# Fitting a helical minibinder to a winged helix protein

A protein surface that mixes hydrocarbon with charge poses two problems at once. A binder has to cover the oily side chains closely enough to displace water, while leaving the polar groups beside them with either a partner or access to solvent. The surface in this case belonged to an ArnR1-like winged helix-turn-helix domain-containing protein from Candidatus Lokiarchaeota archaeon Loki_b32.

Target sequence: MDLERLQESVERIKGIIKYICSHLRFSASEIEDNCKIARTTVNRYLKIWCNEKYIIWRKNRDSRNNSAYKEYEVTEKGLVIFSNFLSAVISI

Starting binder, 87 residues: MTPSERYVEESQKALGEKYPTARKKVPEVAKKLMEAKKRLGSSEEGLEKLEDKFFLLLGEASAEMPSSERAVFAKHMIRAMAIIRSE

All structures and binding outcomes here were computational predictions, and none was measured in an experiment.

The binder met a mostly helical site with its third and fourth helices. Helix 3 ran past target L6, I13, I48 and F85, and formed salt bridges to target R44. Helix 4 reached from target N84 and A88 to target D2 and L3. Each trial altered the current lead, initially the starting binder, and was compared with it.

## Around target L3 and L6

Trial 1 combined F54Y in helix 3 with R79K in helix 4 and scored far below the starting binder. Binder F54 had rested against target L6, while R79 only grazed target L3. The variant could not be placed reliably on the target. A tyrosine hydroxyl may have been costly to bury beside leucine, but the two substitutions were not tested separately.

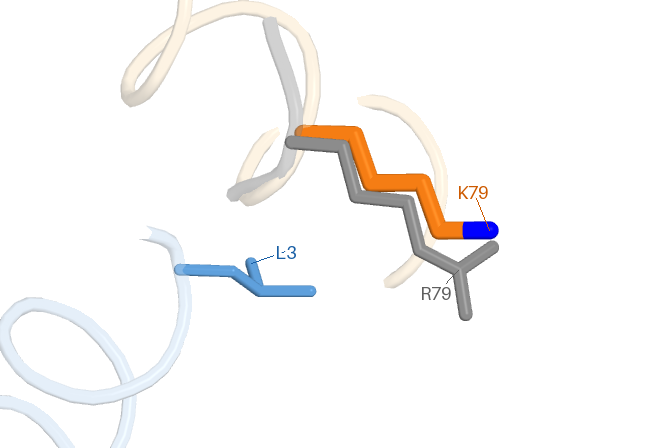
The R79K substitution near target L3, with the old side chain in gray, the new one in orange and the target in blue. Dashes in these pictures mark polar contacts in a single prediction; a bond that most other predictions lack is treated as absent in the text.

In trial 2, F54G with M81I scored below the current lead. Binder F54 and M81 had both touched target L6, one from each helix. Neither replacement kept a consistent contact, and the binder settled in a different position. Glycine has no side chain and isoleucine has less reach than methionine, so the pair probably left that leucine poorly covered.

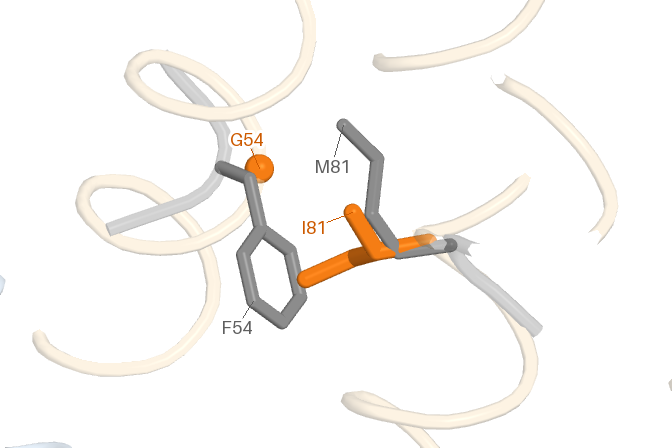
M81I and F54G, with the old binder laid onto the new pose and no target residue near enough to draw.

Trial 3, A71R and A82V in helix 4, also scored below the lead. Binder A71 had skimmed target A88, S91 and I92, whereas arginine leaned on S91 alone. Valine at 82 kept the contact with target L3 but lost D2, and binder R85 lost both its salt bridge to target D2 and its contact with target R5. The branched valine may have nudged this end of the helix away.

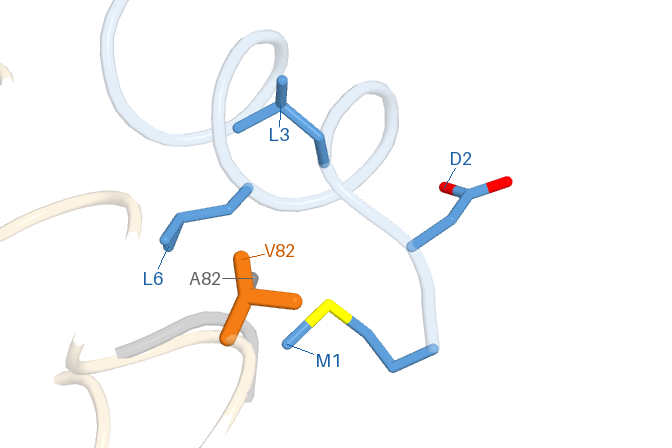
A82V beside target M1, D2, L3 and L6.

## The flanks of the two helices

With L56W, trial 4 scored far below the lead. Binder L56 had lain against target I48 and E52 from helix 3, and with tryptophan there was no dependable model of the complex. Both side chains are hydrophobic, so the likelier difficulty was fitting a rigid double ring into space that had suited leucine.

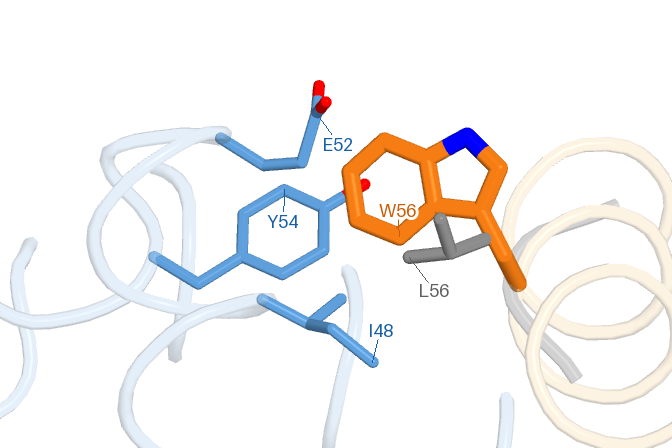
L56W with target I48, E52 and Y54.

K75M, in trial 5, scored below the lead. The helix 4 lysine had only brushed target I92, and methionine formed no lasting contact. Offering hydrocarbon near an isoleucine gained nothing here, though so small a change in contacts did not explain the decline.

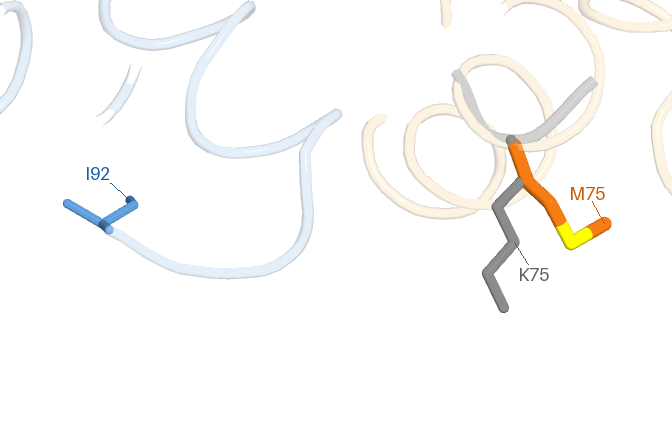
K75M near target I92.

Trial 6 paired E60L with A63V in helix 3 and scored far above the lead. Binder E60 had sat near another negative charge, target E52, and the neutral leucine instead made glancing contact with target Y54 and I81. Alanine at 63 had touched only target N84, while valine also reached target V80 and I81. Binder R70 gave up some contact with N84. Better hydrophobic coverage, relief of repulsion or both could have produced the predicted gain. Both substitutions were carried forward.

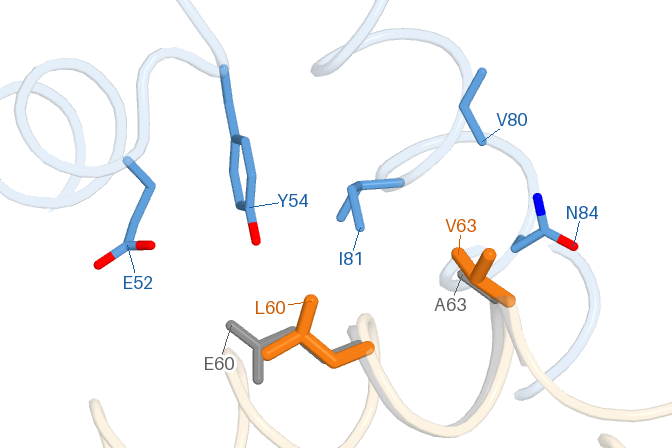
A63V and E60L among target E52, Y54, V80, I81 and N84.

The combination of S62L in helix 3 and I78W in helix 4, trial 7, scored below the new lead. Binder I78 had nestled against target L6, V10 and I92. In the variant the binder docked differently, with tryptophan against target C21, L79 and L86 and hydrogen-bonded to target S83. Position 62 went from firm contact with target N84 to light contact with S83 and N84. The large ring may not have fitted the original site, although the pair could not establish which substitution moved the binder.

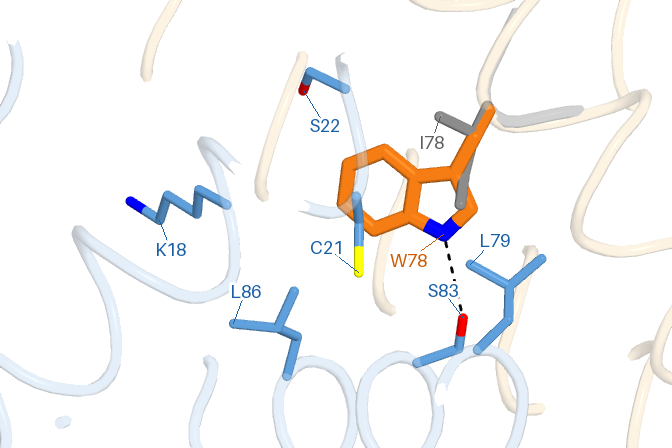
I78W with target K18, C21, S22, L79, S83 and L86, the old binder laid onto the new pose.

## Charged and nonpolar contacts along the interface

Trial 8 reversed a helix 3 charge with E51K and scored far below the lead. Binder E51 had lain along target L6 and hydrogen-bonded to target S9. The lysine variant had no well-defined binding mode. Lysine cannot accept a hydrogen bond as a carboxylate does, and its positive charge may also have been unwelcome near target R12.

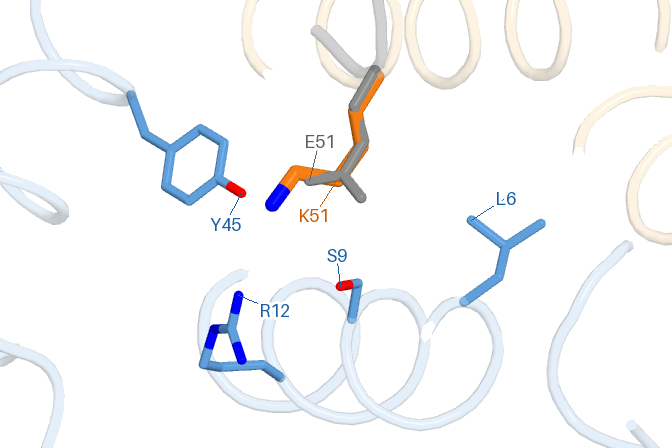
E51K with target L6, S9, R12 and Y45.

E48A in helix 3 and R85Y in helix 4 together scored far below the lead in trial 9. Binder E48 had formed a salt bridge with target R44, which alanine no longer reached. Binder R85 had paired with target D2, despite lying near the positive target R5. Tyrosine still touched D2 and hydrogen-bonded to R5, but could not supply an ion pair. Losing two salt bridges was a plausible cause, with the share of each unknown.

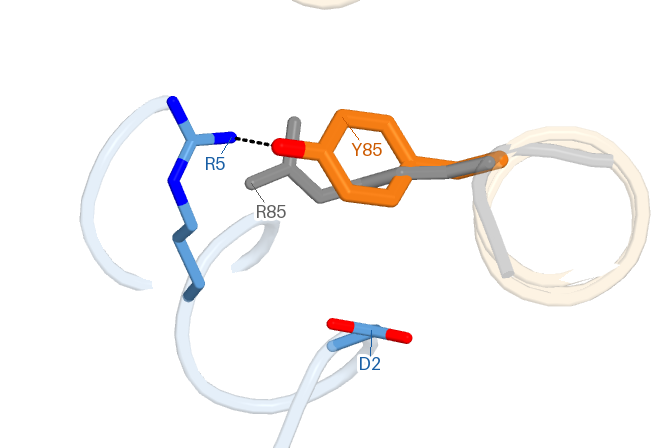
R85Y beside target D2 and R5.

Trial 10 introduced F55R and L58T in helix 3, and the design scored far below the lead. Binder F55 had covered target S9, V10, I13 and F85, with binder L58 also against F85. No trustworthy placement emerged for the variant. Putting a charge and a hydroxyl into this largely nonpolar patch probably meant stripping water from them with little in return.

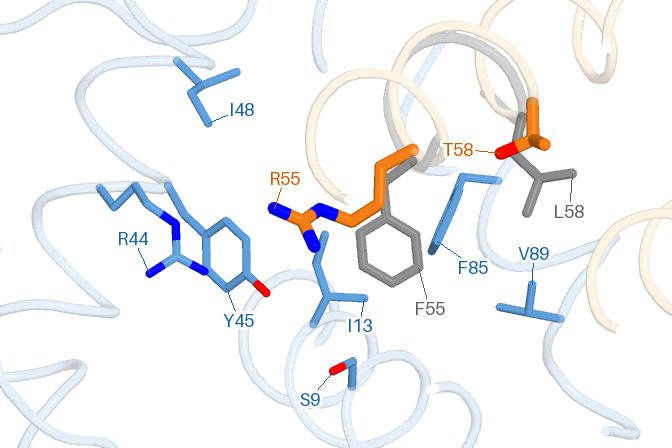
F55R and L58T, laid onto the earlier design's pose, with target S9, I13, R44, Y45, I48, F85 and V89.

R70K and S86D, the helix 4 substitutions of trial 11, scored about level with the lead and were not kept. Binder R70 had hydrogen-bonded to target N84 and S87 and touched A88. Lysine touched all three but bonded only to N84. Aspartate at 86 brought a negative charge near target D2, which serine had scarcely reached, and binder L60 closed on target I81. These changes were either minor or offset one another.

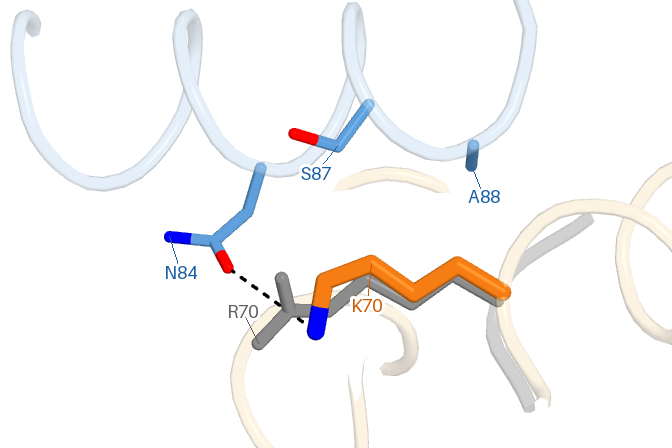
R70K with target N84, S87 and A88.

## The face of helix 3

Trial 12 made G59F and L60E, and scored above the lead. Binder G59 had made only faint contact with target I81 and F85. Phenylalanine reached both, along with target I17, W49, Y54 and F82, a pocket of aliphatic and aromatic side chains well suited to a nonpolar ring. Position 60 returned to glutamate, giving up its light contacts and again lying near target E52. Binder V63 lost target V80 and N84, while R70 regained close contact with N84. Filling the pocket was the likeliest source of the gain, though G59F was not tested alone. This variant became the current lead.

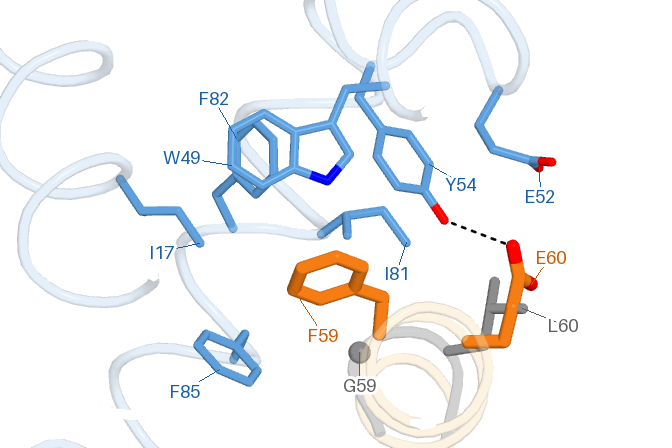
G59F and L60E with target I17, W49, E52, Y54, I81, F82 and F85.

The single substitution F55M in trial 13 scored below that lead. Methionine kept target I13 and F85 but missed S9 and V10, and binder F54 and I78 both lost contact with target L6. Being hydrophobic was apparently not enough at 55. The broad ring seemed to fill the patch and help seat its neighbors.

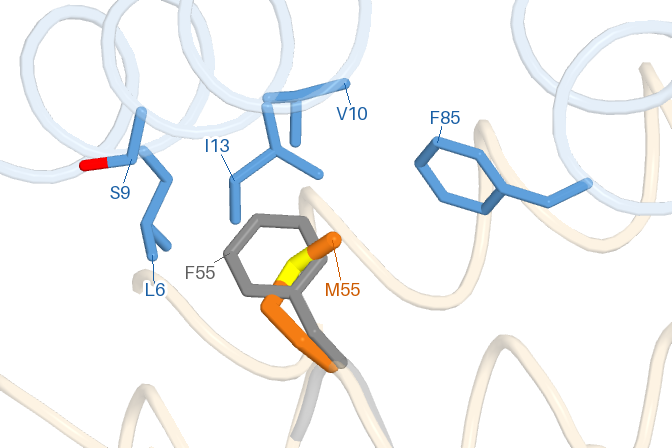
F55M with target L6, S9, V10, I13 and F85.

E51Y scored far below the lead in trial 14. Tyrosine lay against target L6 and S9 but lacked the glutamate's hydrogen bond to S9, and binder A82 lost contact with target D2. Taken with E51K, this suggested that the position needed a carboxylate, for its hydrogen bond, its charge or both.

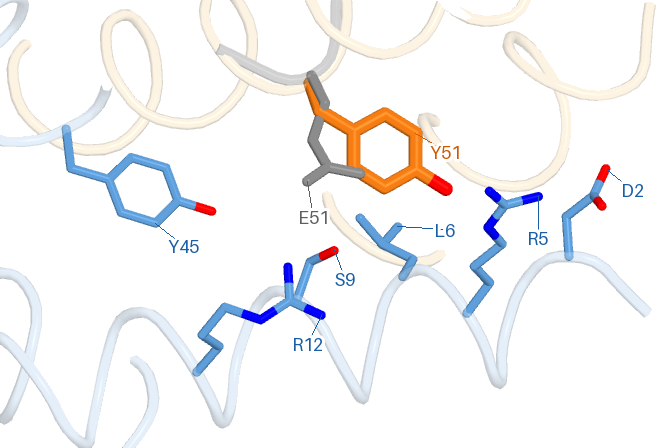
E51Y with target D2, R5, L6, S9, R12 and Y45.

## Around target N84 and A88

Trial 15, R70Q, scored roughly even with the lead, which stayed in place. Glutamine kept the hydrogen bond to target N84 and the contact with A88, but lost the bond to S87. Binder V63 regained contact with N84. As with lysine earlier, the bond to S87 appeared dispensable, and now the positive charge did too.

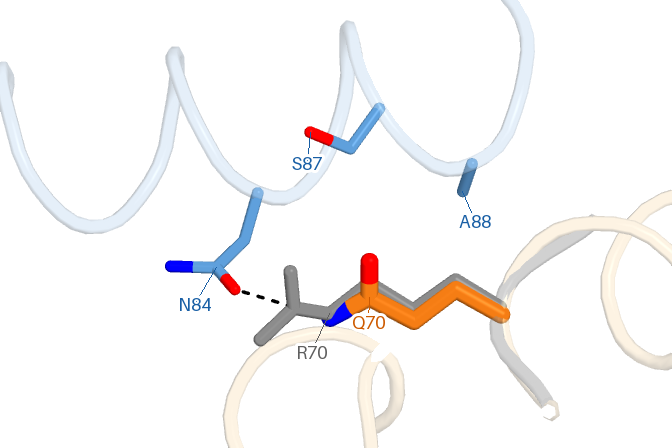
R70Q beside target N84, S87 and A88.

A74R, in trial 16, scored far below the lead. Binder A74 had faced target A88 from helix 4, methyl against methyl, and the arginine variant yielded no reliable complex. A long, charged side chain probably could not be accommodated where the helices approached so closely.

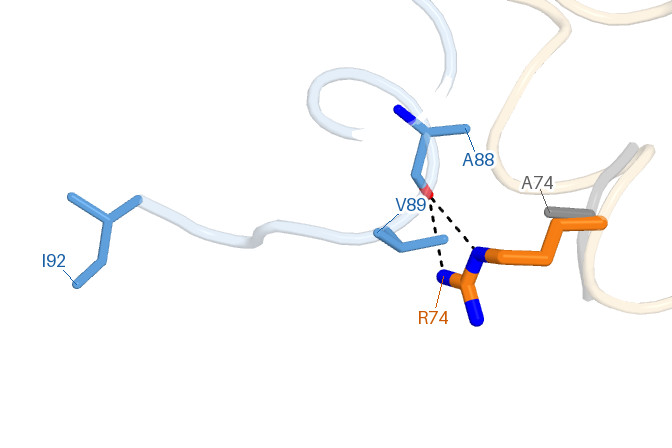
A74R with target A88, V89 and I92.

In trial 17, S62L scored above the lead and was kept. Serine had touched only target N84, while leucine also reached target F85 and A88, plausibly extending the hydrophobic coverage. Binder F59 lost contact with target F82, and binder A74 with target A88, yet the balance was favorable. The contrast with trial 7 pointed to I78W as the problem there, although positions 59 and 60 had also changed in between.

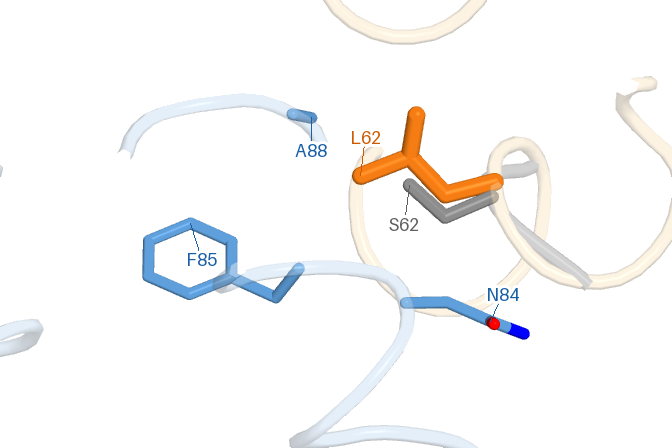
S62L with target N84, F85 and A88.

## What the target favored

The best design overall came from trial 17. It differed from the start by G59F, S62L and A63V, scored far above it, and had a confidently predicted interface.

Final binder: MTPSERYVEESQKALGEKYPTARKKVPEVAKKLMEAKKRLGSSEEGLEKLEDKFFLLLFEALVEMPSSERAVFAKHMIRAMAIIRSE

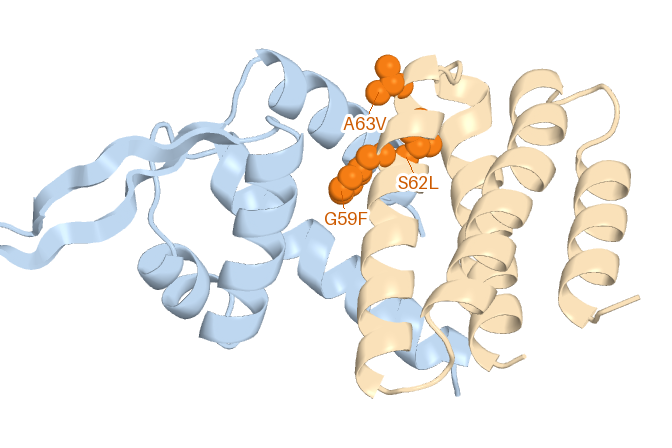
The whole final complex, with the target in pale blue, the binder in pale orange and the side chains that differ from the start as orange spheres.

The predictions favored a continuous hydrophobic face on helix 3. Binder F55 covered target V10, I13 and F85, and F59 occupied the pocket by target I17, W49 and Y54. Medium-sized aliphatic side chains surrounded these rings, with binder L56 against target I48, L58 and L62 against F85, and V63 against I81. Binder F54, I78 and M81 enclosed target L6.

Among polar contacts, the predictions most clearly favored glutamate at binder 51, bonded to target S9. The best design also retained salt bridges from binder E48 and D52 to target R44, and from binder R85 to target D2. Position 70 tolerated several side chains able to hydrogen-bond to target N84, and glutamate at 60 was acceptable despite the nearby target E52.

The predictions argued against tryptophan at binder 56, arginine at 74 and methionine at 55. With less certainty, because the substitutions came in pairs, they also disfavored added bulk at 78 or 82, polar groups at 54, 55 or 58, and loss of the salt bridges. Larger nonpolar side chains were favored where helix 3 had left room, around target I81 and F85.